# Refining a minibinder against SoxZ

The target is SoxZ, a thiosulfate oxidation carrier complex protein from Alphaproteobacteria: MKKPPRIKLPEAINPGQIIEVKTLATHVMETGNRKDGTGKIIPRNIIHTFTATFEGEEVFSATLGSGIAANPYIAFFMKVPGPGTLTLTWLDDAGTTTVEKVPLSVA

The starting minibinder has 65 residues: MKIRVKVEDGTLNVYTDDGSVYTDPYPYYDEDDDVKIYTVAFEVDDVPYKVVIISSANDDYDDFN

The site lies along exposed strands of SoxZ. Binder strand 1 pairs through backbone hydrogen bonds with target Val59, Ser61 and Thr63, while strand 6 pairs with target Tyr73, Ala75 and Phe77. The binder's tail reaches toward target Arg6 and Lys22.

All structures and binding outcomes here are computed predictions, with no measurements behind them. Each design swaps residues in the template, the best binder so far, and is compared with it.

## 1. Lys50 to Arg

Problem: What does swapping Lys50 to Arg in strand 6 do?

Solution: Predicted binding is about the same, so the template stays. Arginine still rests against target Phe77 and gains a salt bridge to target Glu20, but the backbone hydrogen bond to Phe77 disappears.

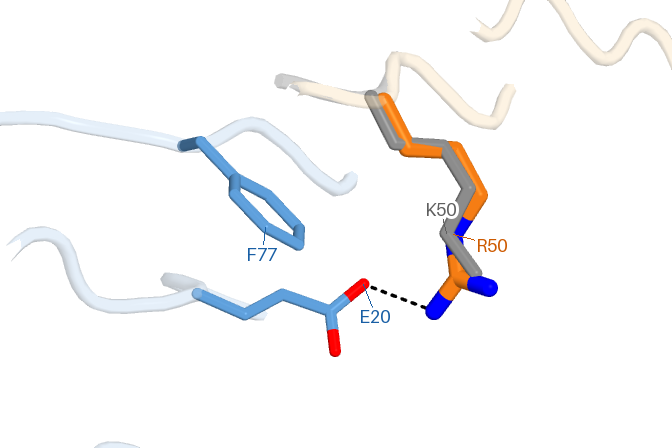
Lys50 to Arg, with the old side chain gray, the new one orange, and target Glu20 and Phe77 blue. In every panel, a dashed line is a polar contact in that particular model; the text counts only contacts that most of the models share.

## 2. Pro48 to Leu

Problem: How does Pro48 to Leu, also in strand 6, fare?

Solution: It is predicted to make little difference and is not kept. Both residues only graze target Phe77. Binder Lys50 loses its backbone bond to that residue, apparently at little cost.

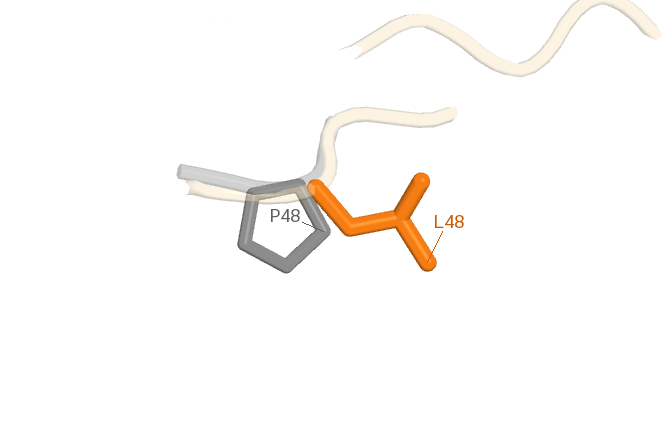
Pro48 to Leu, with no target residue near enough to draw.

## 3. Lys6 to Ile

Problem: What follows from Lys6 to Ile in strand 1?

Solution: Predicted binding holds steady, and the template stands. Lysine lies against target Thr63, which isoleucine hardly reaches, suggesting that this contact contributes little.

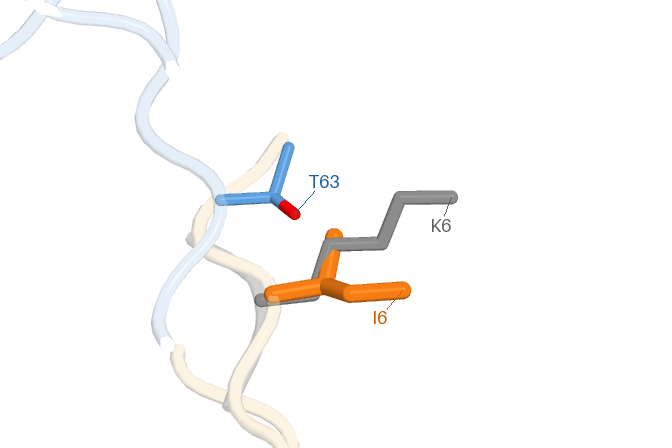
Lys6 to Ile beside target Thr63.

## 4. Lys6 to Gln and Val51 to Ser

Problem: What if Lys6 to Gln accompanies Val51 to Ser in strand 6?

Solution: The pair is predicted to weaken binding and is dropped. Gln6 loosens contact with target Thr63, Ser51 gives up valine's packing against target Phe60, and binder Lys50 loses its backbone bond. A small polar residue beside an aromatic ring is the likelier cause, though neither swap is tested alone.

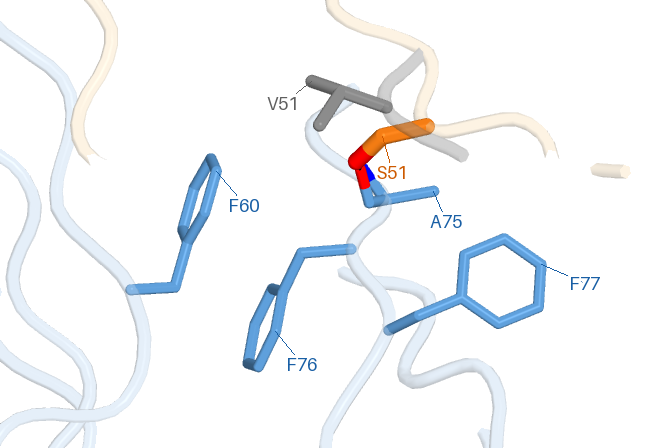
Val51 to Ser among target Phe60, Ala75, Phe76 and Phe77.

## 5. Phe64 to Tyr

Problem: How does the binder respond to Phe64 to Tyr in its tail?

Solution: This swap is predicted to weaken binding greatly, so phenylalanine stays. Phe64 nestles among target Arg6, Ile7, Lys8, Lys22, Thr23, Leu24 and Tyr73, its backbone bonding to Lys8. An added hydroxyl may fit this pocket poorly, but the variant cannot be placed reliably, leaving the cause uncertain.

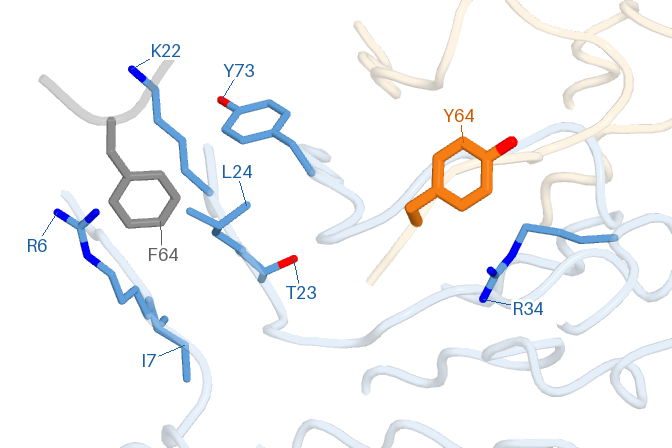
Phe64 to Tyr, overlaid on the template's pose, near target Arg6, Ile7, Lys22, Leu24 and Tyr73.

## 6. Lys2 to Arg and Tyr38 to Trp

Problem: What comes of Lys2 to Arg, near the amino terminus, with Tyr38 to Trp in strand 5?

Solution: Together they are predicted to strengthen binding, and this design becomes the template. Arg2 adds a salt bridge to the existing contact with target Glu58. Trp38, like tyrosine, leans on target Ile68 but offers a larger ring. Binder Asp63 also gains a backbone bond to target Lys22. Neither swap can take sole credit.

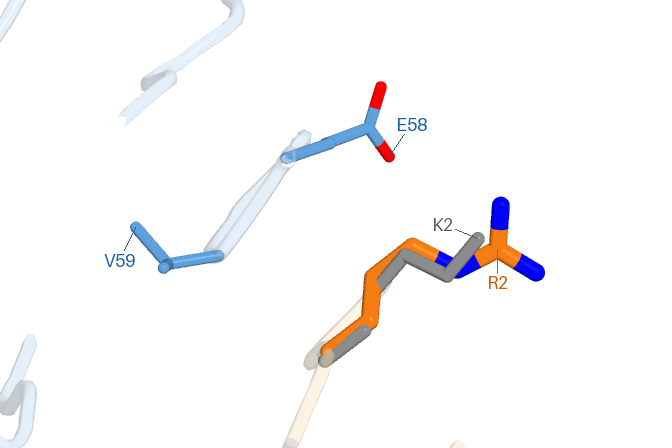
Lys2 to Arg beside target Glu58 and Val59.

## 7. Val5 to Ala

Problem: What is the effect of Val5 to Ala in strand 1?

Solution: Alanine is predicted to strengthen binding and joins the template. Both residues touch target Phe60 and Ala62 and form backbone bonds with Ser61 and Thr63, so the contacts do not explain the gain. Perhaps a smaller side chain lets the paired strands settle more comfortably.

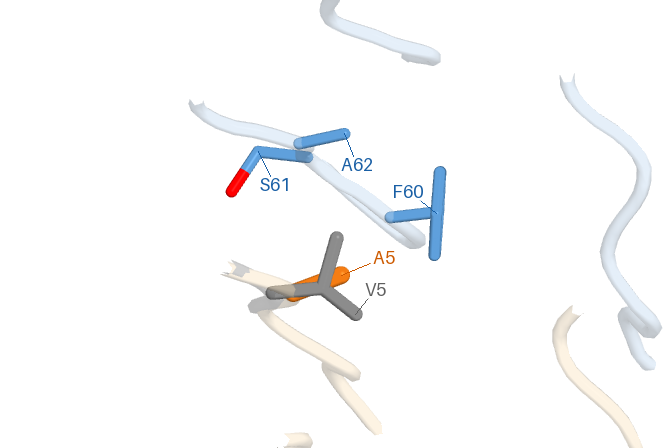
Val5 to Ala against target Phe60, Ser61 and Ala62.

## 8. Met1 to Ile and Asn65 to Lys

Problem: What happens with Met1 to Ile and Asn65 to Lys, at the binder's two ends?

Solution: Predicted binding weakens, and neither swap is kept. Position 1 stays marginal, near target Val59. Asn65 only brushes target Lys22, whereas Lys65 makes backbone bonds to target Lys8 and Lys22. However, binder Asp63 leaves target Tyr73, so a shifted tail may cost more than the new bonds return.

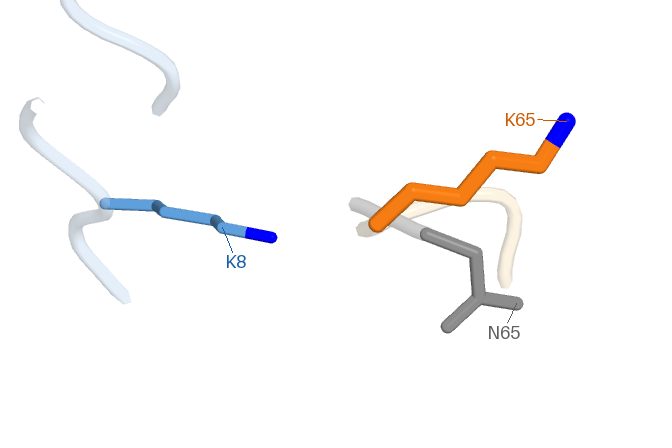
Asn65 to Lys near target Lys8.

## 9. Ala57 to Asp

Problem: Does Ala57 to Asp, in the loop after strand 6, change anything?

Solution: No real change in binding is predicted, and alanine stays. Either residue merely skims target Ala69. Binder Asp63 again leaves target Tyr73, so that loss alone probably does not explain design 8.

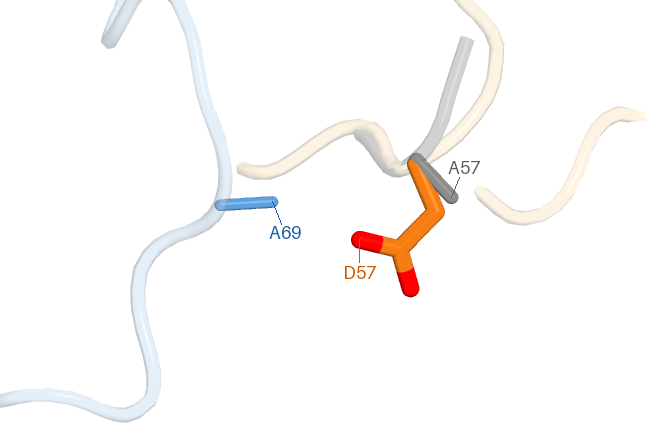
Ala57 to Asp near target Ala69.

## 10. Phe64 to Tyr

Problem: How does Phe64 to Tyr fare on the current template?

Solution: This time predicted binding is about level, and the template is retained. Of phenylalanine's pocket contacts, tyrosine keeps only target Lys22 and Tyr73. Binder Asp59 now meets target Asn71, while binder Asp63 loses Tyr73. The swaps adopted since design 5 may help the binder tolerate a rearranged tail.

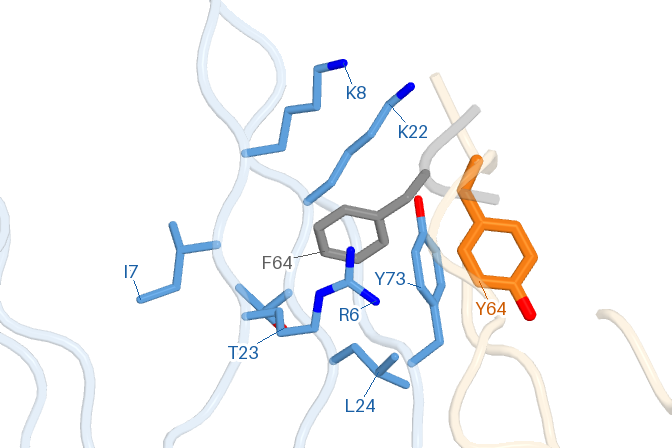
Phe64 to Tyr among target Arg6, Ile7, Lys8, Lys22, Thr23, Leu24 and Tyr73.

## 11. Asp32 to Glu and Lys50 to Arg

Problem: What about the loop swap Asp32 to Glu together with Lys50 to Arg?

Solution: The pair leaves predicted binding much as it is and is set aside. Position 32 has no lasting contact with SoxZ either way. Arg50 bridges to target Glu20 and preserves both packing and backbone bonding with Phe77, yet brings no evident benefit.

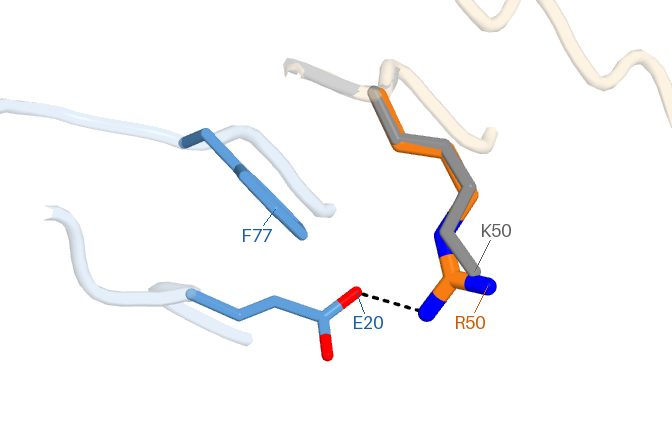
Lys50 to Arg beside target Glu20 and Phe77.

## 12. Arg4 to Gln

Problem: What does Arg4 to Gln do in strand 1?

Solution: Binding is predicted to stay similar, so arginine remains. Its salt bridge to target Glu58 in the starting design is already absent from this template, where either residue scarcely reaches target Ser61.

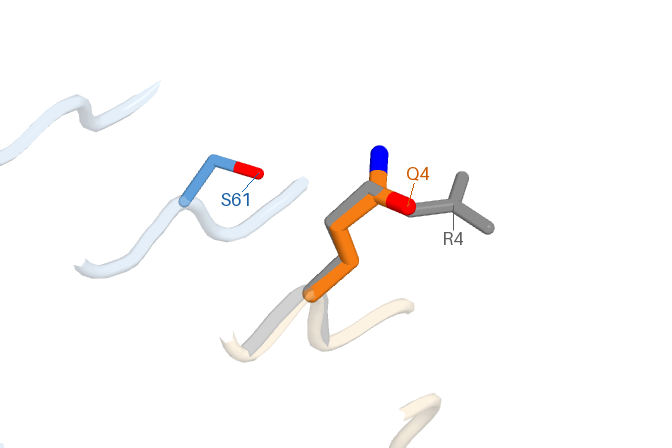
Arg4 to Gln near target Ser61.

## 13. Asp63 to Pro

Problem: How does Asp63 to Pro in the tail turn out?

Solution: Proline is predicted to strengthen binding and is carried forward. It gives up the backbone bond to target Lys22, keeps contact with Tyr73 and adds Leu24. Its nonpolar ring plausibly suits these target side chains and may stiffen the tail beside binder Phe64.

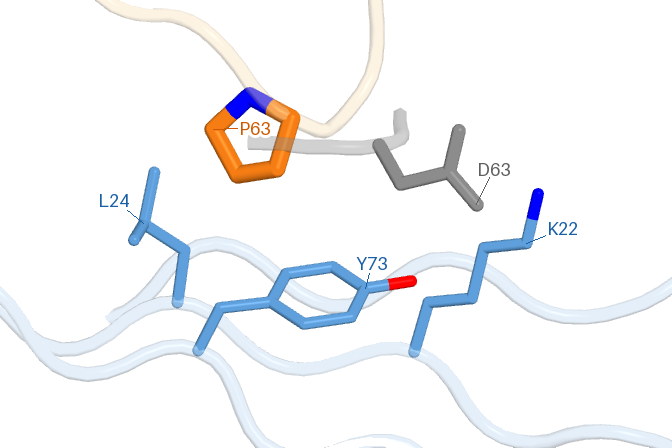
Asp63 to Pro with target Lys22, Leu24 and Tyr73.

## 14. Tyr49 to Gln

Problem: What results from Tyr49 to Gln in strand 6?

Solution: The swap is predicted to weaken binding, so tyrosine stays. Both residues contact target Ile18 and Phe77, but polar glutamine probably covers them less well than a ring does. Binder Lys50 also loses its backbone bond to Phe77, while binder Val7 gains one to target Gly65.

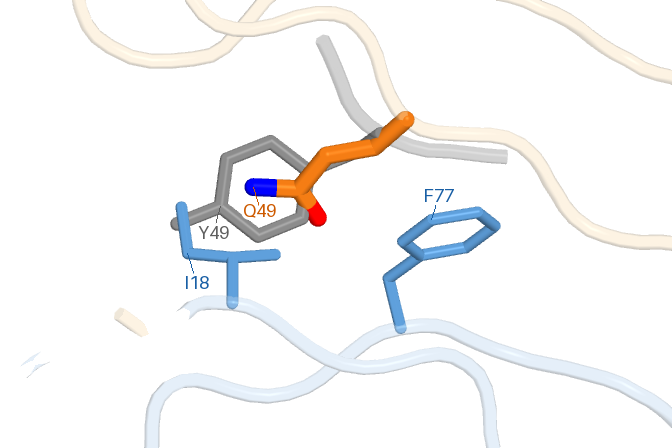
Tyr49 to Gln against target Ile18 and Phe77.

## 15. Lys50 to Arg

Problem: What does Lys50 to Arg do now that the template carries Pro63?

Solution: Predicted binding barely moves, and the template is unchanged. Arginine keeps lysine's contacts with target Phe77 and adds the Glu20 salt bridge, while binder Val7 bonds to target Gly65. Competition from water may limit what the charge pair is worth.

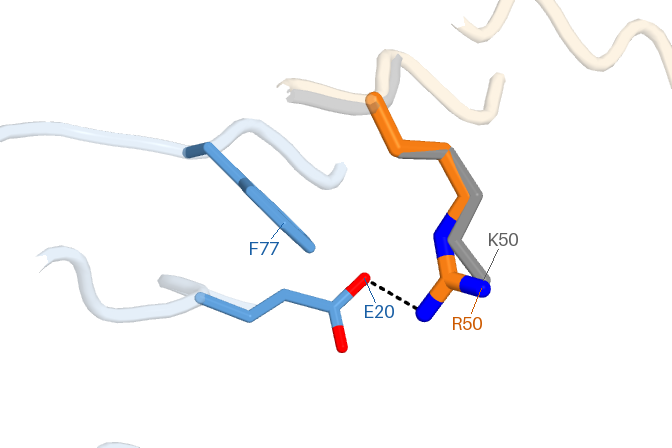
Lys50 to Arg with target Glu20 and Phe77.

## 16. Asp24 to Ala and Lys50 to Arg

Problem: What if Asp24 to Ala in strand 3 accompanies Lys50 to Arg?

Solution: This combination is predicted to strengthen binding, and both swaps enter the template. Arg50 again adds target Glu20 while holding Phe77. Comparison with design 15 points to Ala24, alone or in concert with arginine. Yet neither Asp24 nor Ala24 consistently touches SoxZ, so the contacts leave the gain unexplained.

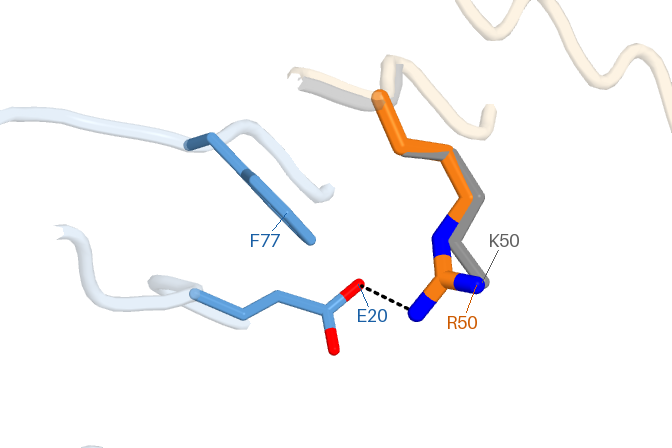
Lys50 to Arg near target Glu20 and Phe77.

## What SoxZ wants from a binder

Design 16 is the best overall, predicted to bind far more strongly than the start: MRIRAKVEDGTLNVYTDDGSVYTAPYPYYDEDDDVKIWTVAFEVDDVPYRVVIISSANDDYDPFN

It carries Lys2 to Arg, Val5 to Ala, Asp24 to Ala, Tyr38 to Trp, Lys50 to Arg and Asp63 to Pro.

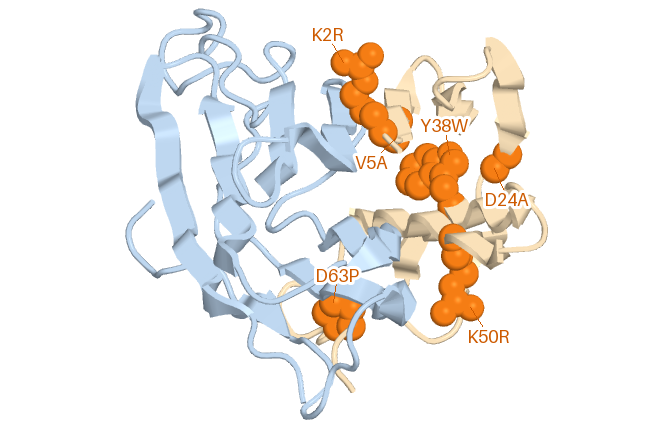
The final complex, with SoxZ pale blue, the binder pale orange and side chains that differ from the start as orange spheres.

The predictions favor backbone pairing through binder strands 1 and 6, supported by nonpolar side chains. Binder Ile3, a small Ala5 and Val51 gather around target Phe60, and an aromatic residue at position 49 covers target Phe77. In the tail, they favor proline at 63 against target Leu24 and Tyr73, with phenylalanine at 64 filling the neighboring pocket.

Arg2 with Trp38, and Ala24 with Arg50, are favored as pairs, with the arginines facing target Glu58 and Glu20. An extra salt bridge or hydrogen bond does not by itself ensure a predicted gain. The predictions argue against glutamine at binder position 49 and, less certainly, serine at 51 and the paired terminal swaps. Tyrosine at 64 is also best avoided, since its predicted effect ranges from neutral to very costly, depending on the template.